# Nanobody variants against a DUF6922 domain-containing protein

The target is a DUF6922 domain-containing protein from Bacteroidota.

Target sequence: MHKGSHFIRSINPHLFWDVDISRLDAFRSRRLVIERVFSLGNTDEIRRVLKFYGKEEIIHILTNLNYLDKKTLNFAATLLHVPKEKFKCTIRKQSTPPHWDY

Starting nanobody: QVQLAESGGGLVQPGGSLRLSCSASGGISSPAEMGWYRQAPGKQRELVASIAWANDHLTNYADSVKGRFTISRDNVEKRVYLEMNNLKPEDTAVYYCNALPDETEYWGQGTQVTVSS

This is the structural model for those sequences.
Amino acid sequence: MHKGSHFIRSINPHLFWDVDISRLDAFRSRRLVIERVFSLGNTDEIRRVLKFYGKEEIIHILTNLNYLDKKTLNFAATLLHVPKEKFKCTIRKQSTPPHWDY
Amino acid sequence: QVQLAESGGGLVQPGGSLRLSCSASGGISSPAEMGWYRQAPGKQRELVASIAWANDHLTNYADSVKGRFTISRDNVEKRVYLEMNNLKPEDTAVYYCNALPDETEYWGQGTQVTVSS
């Protein structure tokens, strides 16, 4: 059995309600998997993602996302020991204020 | 401006080997991944191999090349390599280097690989 298939099956399928989980691939879908697990996953799933992809790859993926909600950003920055200023999404958020907050 | 340049293609006999190289120049700093695609005449471009930027053990291969081809990279020189062994006539194609940052894909001009007796 391929390592990626075993890893994908170890994650709660409810996190991927909007896709066909049988088509989910550990390599091709890693951005989606990492983002979903950091946003909505439990502690065990976060540990599995860290082990499977490696801390450096997860930092690389998360810091280059255009968007992370505030809760997930704070959590990732704390867990991975990465300053929030290193996350691309903080630059986009600062330069495009939401109009409803005026 | 980012430019990708492939090299190492050529004509080889079945069972032979080639090593493709791709160099990146310009402003690309941290792509999500780098990889190789190929396109044979009359066919769609297909994935051959790709490698994650910050984990060189995290690779992806087309089933048709698994066990015969190996992708690797040098992040300092911003190069990616494809070592192709046990080449077959069906591997004949133009091979393209690819870098996939968040919003813009970068492609090289391609290098021809021809496997023929």

All structures and binding effects here are computed predictions, not experimental measurements.

## CDR2 positions 57 to 59

The predicted outcome of L58N is a large loss of binding to the target. In the starting nanobody, Leu58 of CDR2 rests against the target's Phe27 and Tyr53, while the asparagine variant cannot be placed reliably. A polar amide is probably a poor substitute for a hydrocarbon side chain beside these two aromatic rings. The starting design remains the parent sequence.

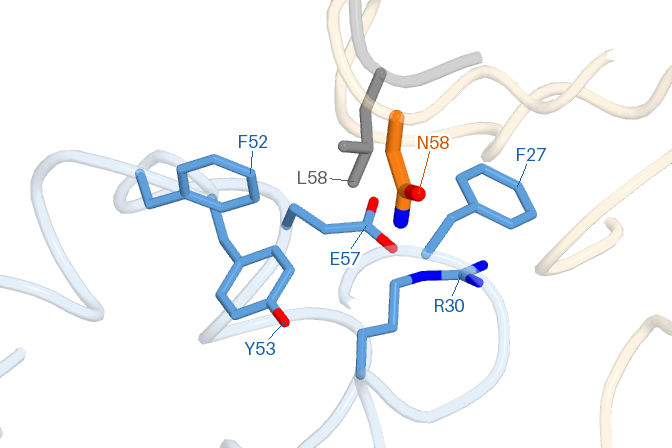
L58N overlaid on the parent's pose, with the old side chain in gray, the new one in orange, and target residues Phe27, Arg30, Phe52, Tyr53 and Glu57 in blue. These views use one predicted model apiece and draw its polar contacts as dashes; the text goes by what most predictions agree on, which may be fewer bonds.

Per the model, binding after T59M moves downward relative to the parent sequence. The binder's Thr59 only grazes the target's Phe27, yet with methionine there is no dependable pose. So marginal a contact does not explain the loss, and threonine stays.

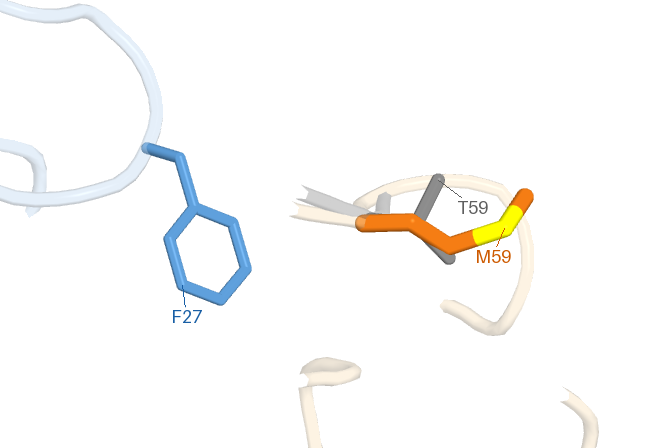
T59M shown with the target's Phe27.

Logged T59L. Predicted affinity for the target: much worsened. Leucine likewise replaces a glancing contact with the target's Phe27 and leaves the complex without a trustworthy arrangement. Both replacements are larger than threonine and lack its hydroxyl and beta branch, so the binder's Thr59 may matter for the local shape of CDR2.

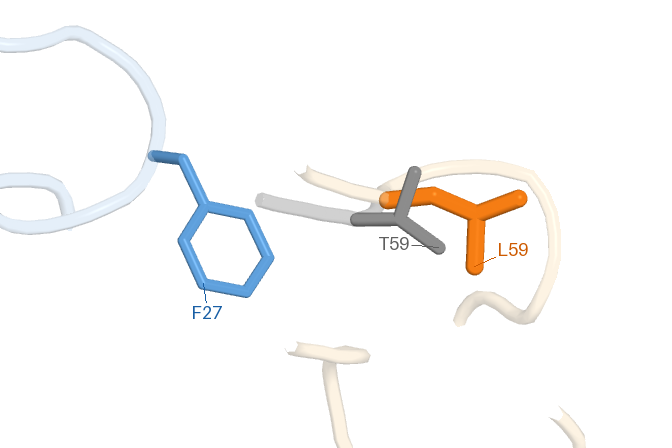
T59L shown with the target's Phe27.

Following H57K, the modelled complex is more stable. Neither histidine nor lysine at this binder position keeps a steady contact with the target. The differences appear nearby, where the binder's Ala54 now meets the target's His60 and the binder's Asn55 lies against the target's Glu57. The benefit may therefore be indirect, through the way CDR2 settles on the surface. H57K enters the parent sequence.

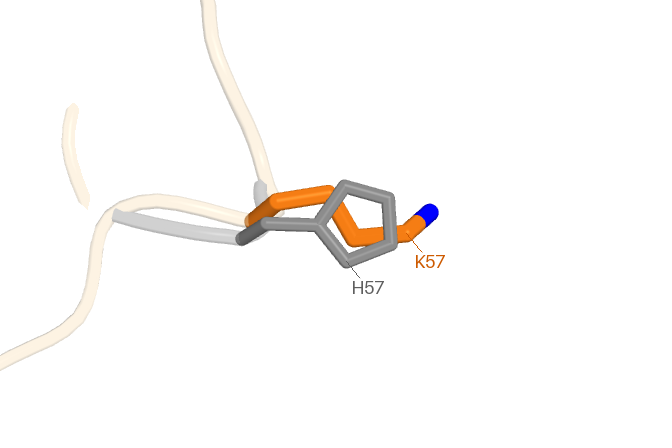
H57K on the binder, with no target residue close enough to be drawn.

## Contacts across the CDR loops

The A32F variant is predicted to bind more strongly. In CDR1, Ala32 offers a backbone hydrogen bond to the target's Arg30. Phenylalanine keeps that bond and adds packing against the target's Arg31, Ile61 and Asn64. The ring plausibly covers surface that a methyl group cannot reach, including the isoleucine and the hydrocarbon stem of the arginine. A32F is carried forward with H57K.

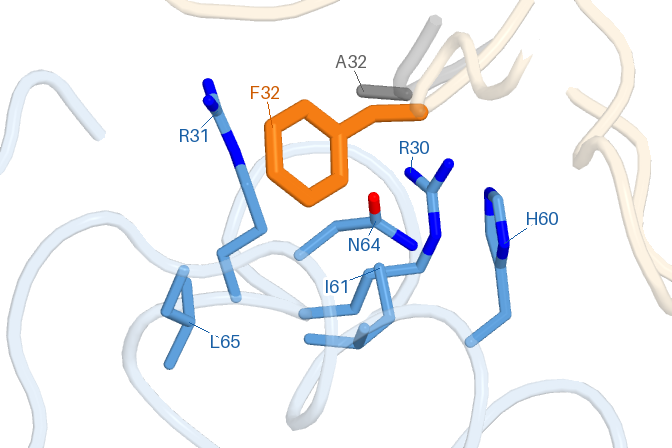
A32F among target residues Arg30, Arg31, His60, Ile61, Asn64 and Leu65.

The computed outcome of L58S is a severe loss of binding. The binder gives up the leucine that lies against the target's Phe27 and Tyr53, and no convincing pose remains. Serine is small and polar, so this result, like the one for asparagine, suggests that the aromatic patch needs a nonpolar partner.

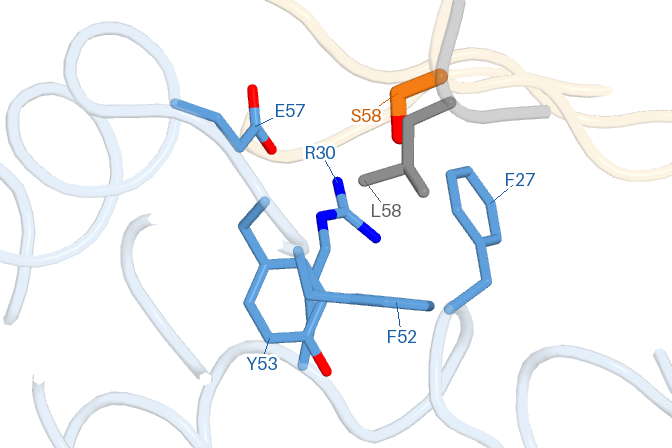
L58S with target residues Phe27, Arg30, Phe52, Tyr53 and Glu57.

Modelled binding after D102S moves neither up nor down to any clear degree. Asp102 in CDR3 forms a salt bridge with the target's Lys88, and serine makes a hydrogen bond to the same lysine. A neutral polar partner appears to serve about as well as a charged one here. With no gain, the parent sequence keeps Asp102.

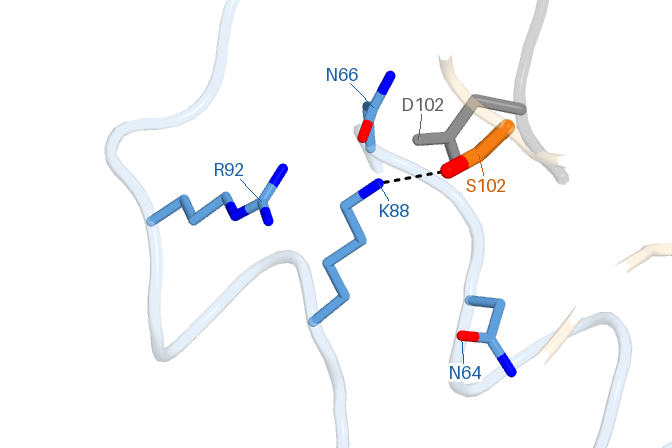
D102S with target residues Asn64, Asn66, Lys88 and Arg92.

Logged A54Y. Expected affinity for the target: sharply worsened. Ala54 in CDR2 fits against Glu56, Glu57 and His60 on a target helix, and its backbone forms a hydrogen bond to that Glu57. The tyrosine variant has no reliable placement. The loop probably approaches the helix too closely to leave room for a large ring.

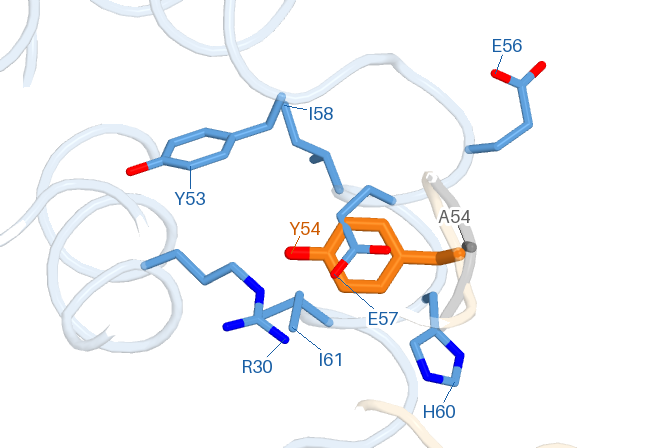
A54Y overlaid on the parent's pose, with target residues including Tyr53, Glu56, Glu57, His60 and Ile61.

Following A54H, the complex is predicted to be far less stable. Alanine's close fit against the target's Glu56, Glu57 and His60 again gives way to an uncertain pose. Histidine could in principle form hydrogen bonds with glutamate, but it shares tyrosine's bulk, which points to crowding as the common problem. The binder keeps Ala54.

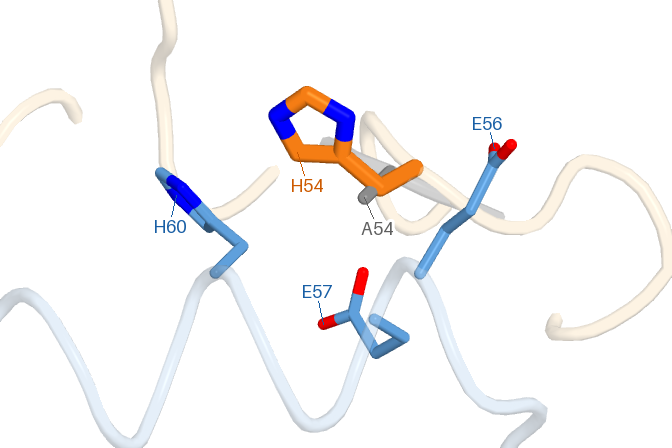
A54H beside target residues Glu56, Glu57 and His60.

## CDR1 positions 32 and 33

The F32D variant is expected to bind much less strongly. Aspartate preserves the backbone hydrogen bond to the target's Arg30 and even forms a salt bridge with its Arg31, but the ring's packing against target residues Arg31, Ile61 and Asn64 disappears. The new charge pair apparently cannot repay the lost packing and the cost of drawing a carboxylate out of water.

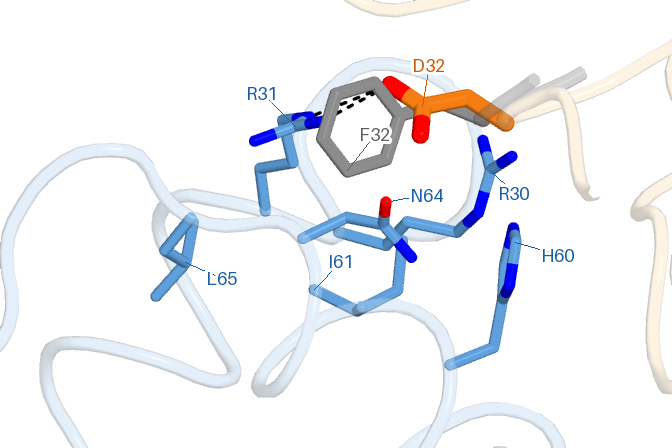
F32D among target residues Arg30, Arg31, His60, Ile61, Asn64 and Leu65.

The predicted outcome of F32L is no real change in binding. Leucine holds the same backbone hydrogen bond and lies against the target's Arg30 and Arg31, whereas phenylalanine reaches Arg31, Ile61 and Asn64. Taken with alanine and aspartate, this suggests that binder position 32 benefits from nonpolar bulk, which need not be aromatic. Phe32 stays in the parent sequence.

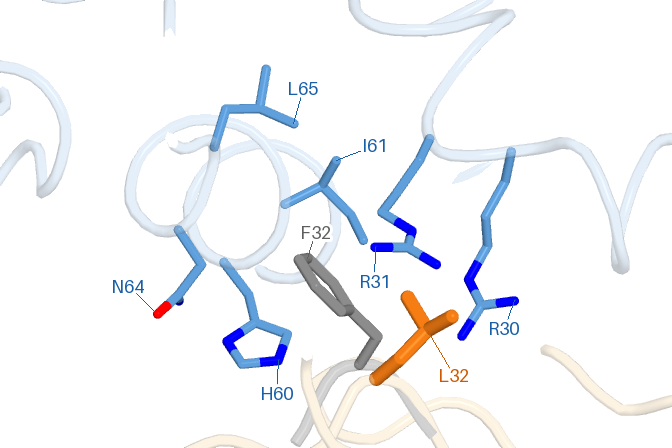
F32L among target residues Arg30, Arg31, His60, Ile61, Asn64 and Leu65.

Per the model, binding after E33I falls steeply relative to the parent sequence. The binder's Glu33 both leans on the target's Phe27 and forms a salt bridge with its Arg30. With isoleucine, no dependable pose emerges. A hydrocarbon side chain might still suit the ring, but it cannot pair with the arginine, which is a likely reason for the loss.

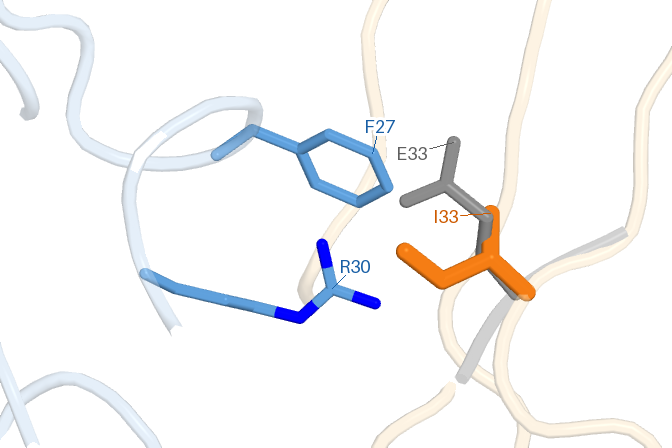
E33I overlaid on the parent's pose, with target residues Phe27 and Arg30.

## CDR2 position 54 and CDR3 position 101

Logged A54G. Computed affinity for the target: roughly maintained. Glycine retains the backbone hydrogen bond to the target's Glu57 but gives up alanine's packing against Glu56, Glu57 and His60. Set beside tyrosine and histidine, this implies that a close backbone approach matters more than the methyl group's contacts. Ala54 remains in the parent sequence.

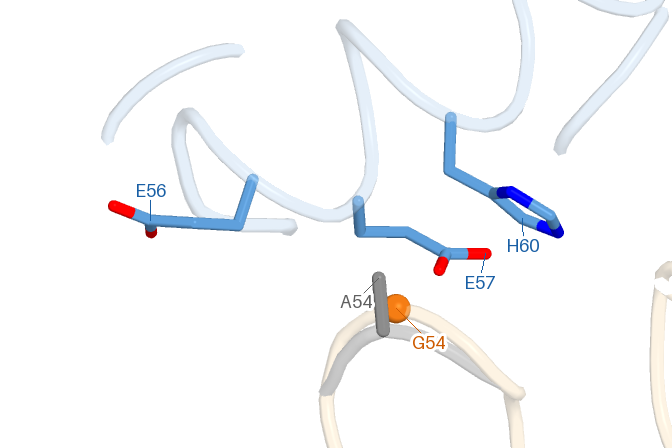
A54G beside target residues Glu56, Glu57 and His60.

Following P101E, the modelled complex is more stable. This CDR3 position has no lasting contact with the target as either proline or glutamate, but the binder's Glu103 gains a salt bridge with the target's Arg31. Removing proline may let the loop rearrange, and the extra negative charge may suit the basic target residues around CDR3. This variant does not separate the two possibilities. P101E joins the parent sequence.

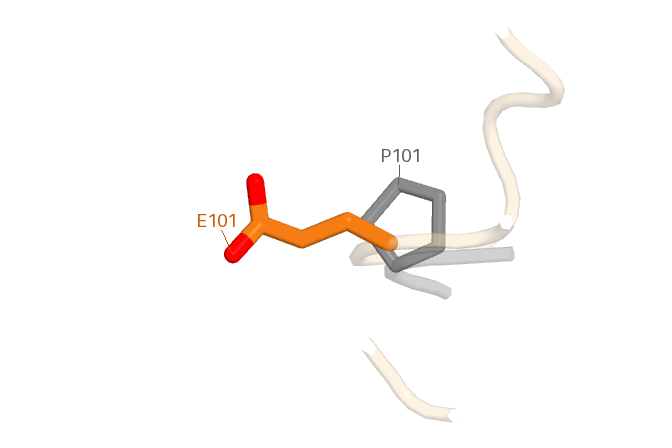
P101E on the binder, with no target residue close enough to be drawn.

## Around the target's Phe27

The L58I variant is predicted to bind less strongly. Isoleucine touches the target's Phe27 and Tyr53 just as leucine does, so the contacts alone do not explain the drop. Branching nearer the backbone may give a poorer fit against the rings. The loss is milder than those seen with asparagine and serine, consistent with a preference for nonpolar side chains. The binder keeps Leu58.

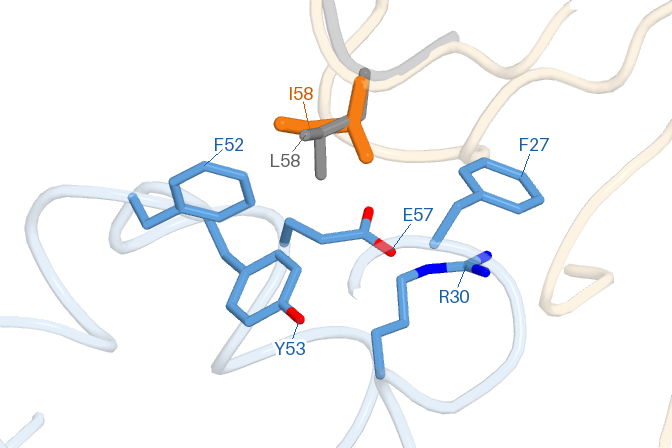
L58I with target residues Phe27, Arg30, Phe52, Tyr53 and Glu57.

The computed outcome of E33N is a large loss of binding. Where glutamate contacts the target's Phe27 and pairs with its Arg30, the shorter, neutral asparagine yields no reliable pose. Neither this polar mutation nor the nonpolar isoleucine is tolerated, which suggests that the binder's Glu33 matters for its charge, its reach or both.

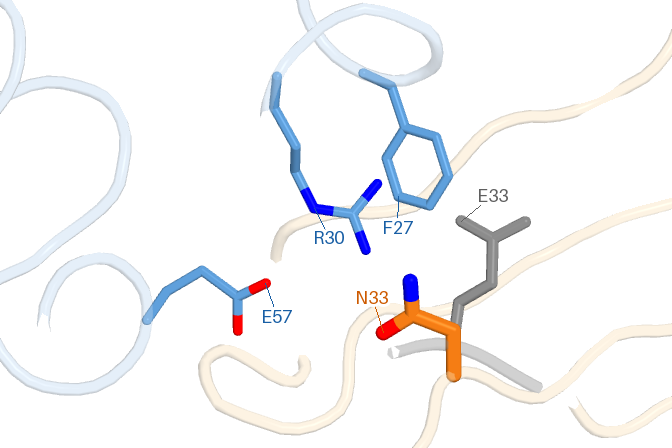
E33N overlaid on the parent's pose, with target residues Phe27, Arg30 and Glu57.

## The whole interface

The best design carries A32F, H57K and P101E. It is predicted to bind far better than the starting nanobody, with moderate confidence in the modelled interface.

Final sequence: QVQLAESGGGLVQPGGSLRLSCSASGGISSPFEMGWYRQAPGKQRELVASIAWANDKLTNYADSVKGRFTISRDNVEKRVYLEMNNLKPEDTAVYYCNALEDETEYWGQGTQVTVSS

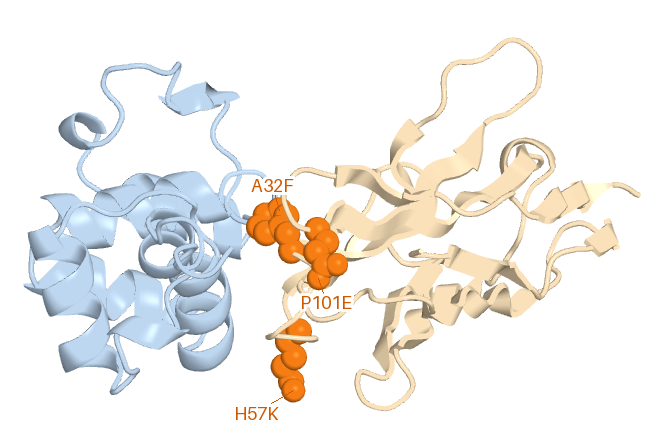
The final complex, with the target in pale blue, the binder in pale orange, and the side chains changed by A32F, H57K and P101E as orange spheres.

The predictions favor a binder that covers the target's Phe27 and Tyr53 with leucine at position 58 and pairs with its Arg30 through glutamate at position 33. The binder's Ser50 and Asn60 also contact that Phe27, though neither is varied here. Binder position 32 does best with a sizeable hydrophobic side chain, phenylalanine or leucine, beside the target's Arg30 and Arg31. Position 54 suits alanine or glycine, with its backbone bonded to the target's Glu57.

In CDR3, the binder's Asp102 pairs with the target's Lys88 and Arg92, and the binder's Glu103 with the target's Arg31, although serine at 102 does about as well in an earlier parent sequence. Lysine at 57, threonine at 59 and glutamate at 101 are favored despite little or no direct contact, perhaps because they influence loop shape.

The predictions argue against polar residues at binder position 58 and, less strongly, isoleucine there. They also disfavor bulky rings at 54, methionine or leucine at 59, neutral replacements for Glu33, and trading the hydrophobic packing at 32 for a salt bridge.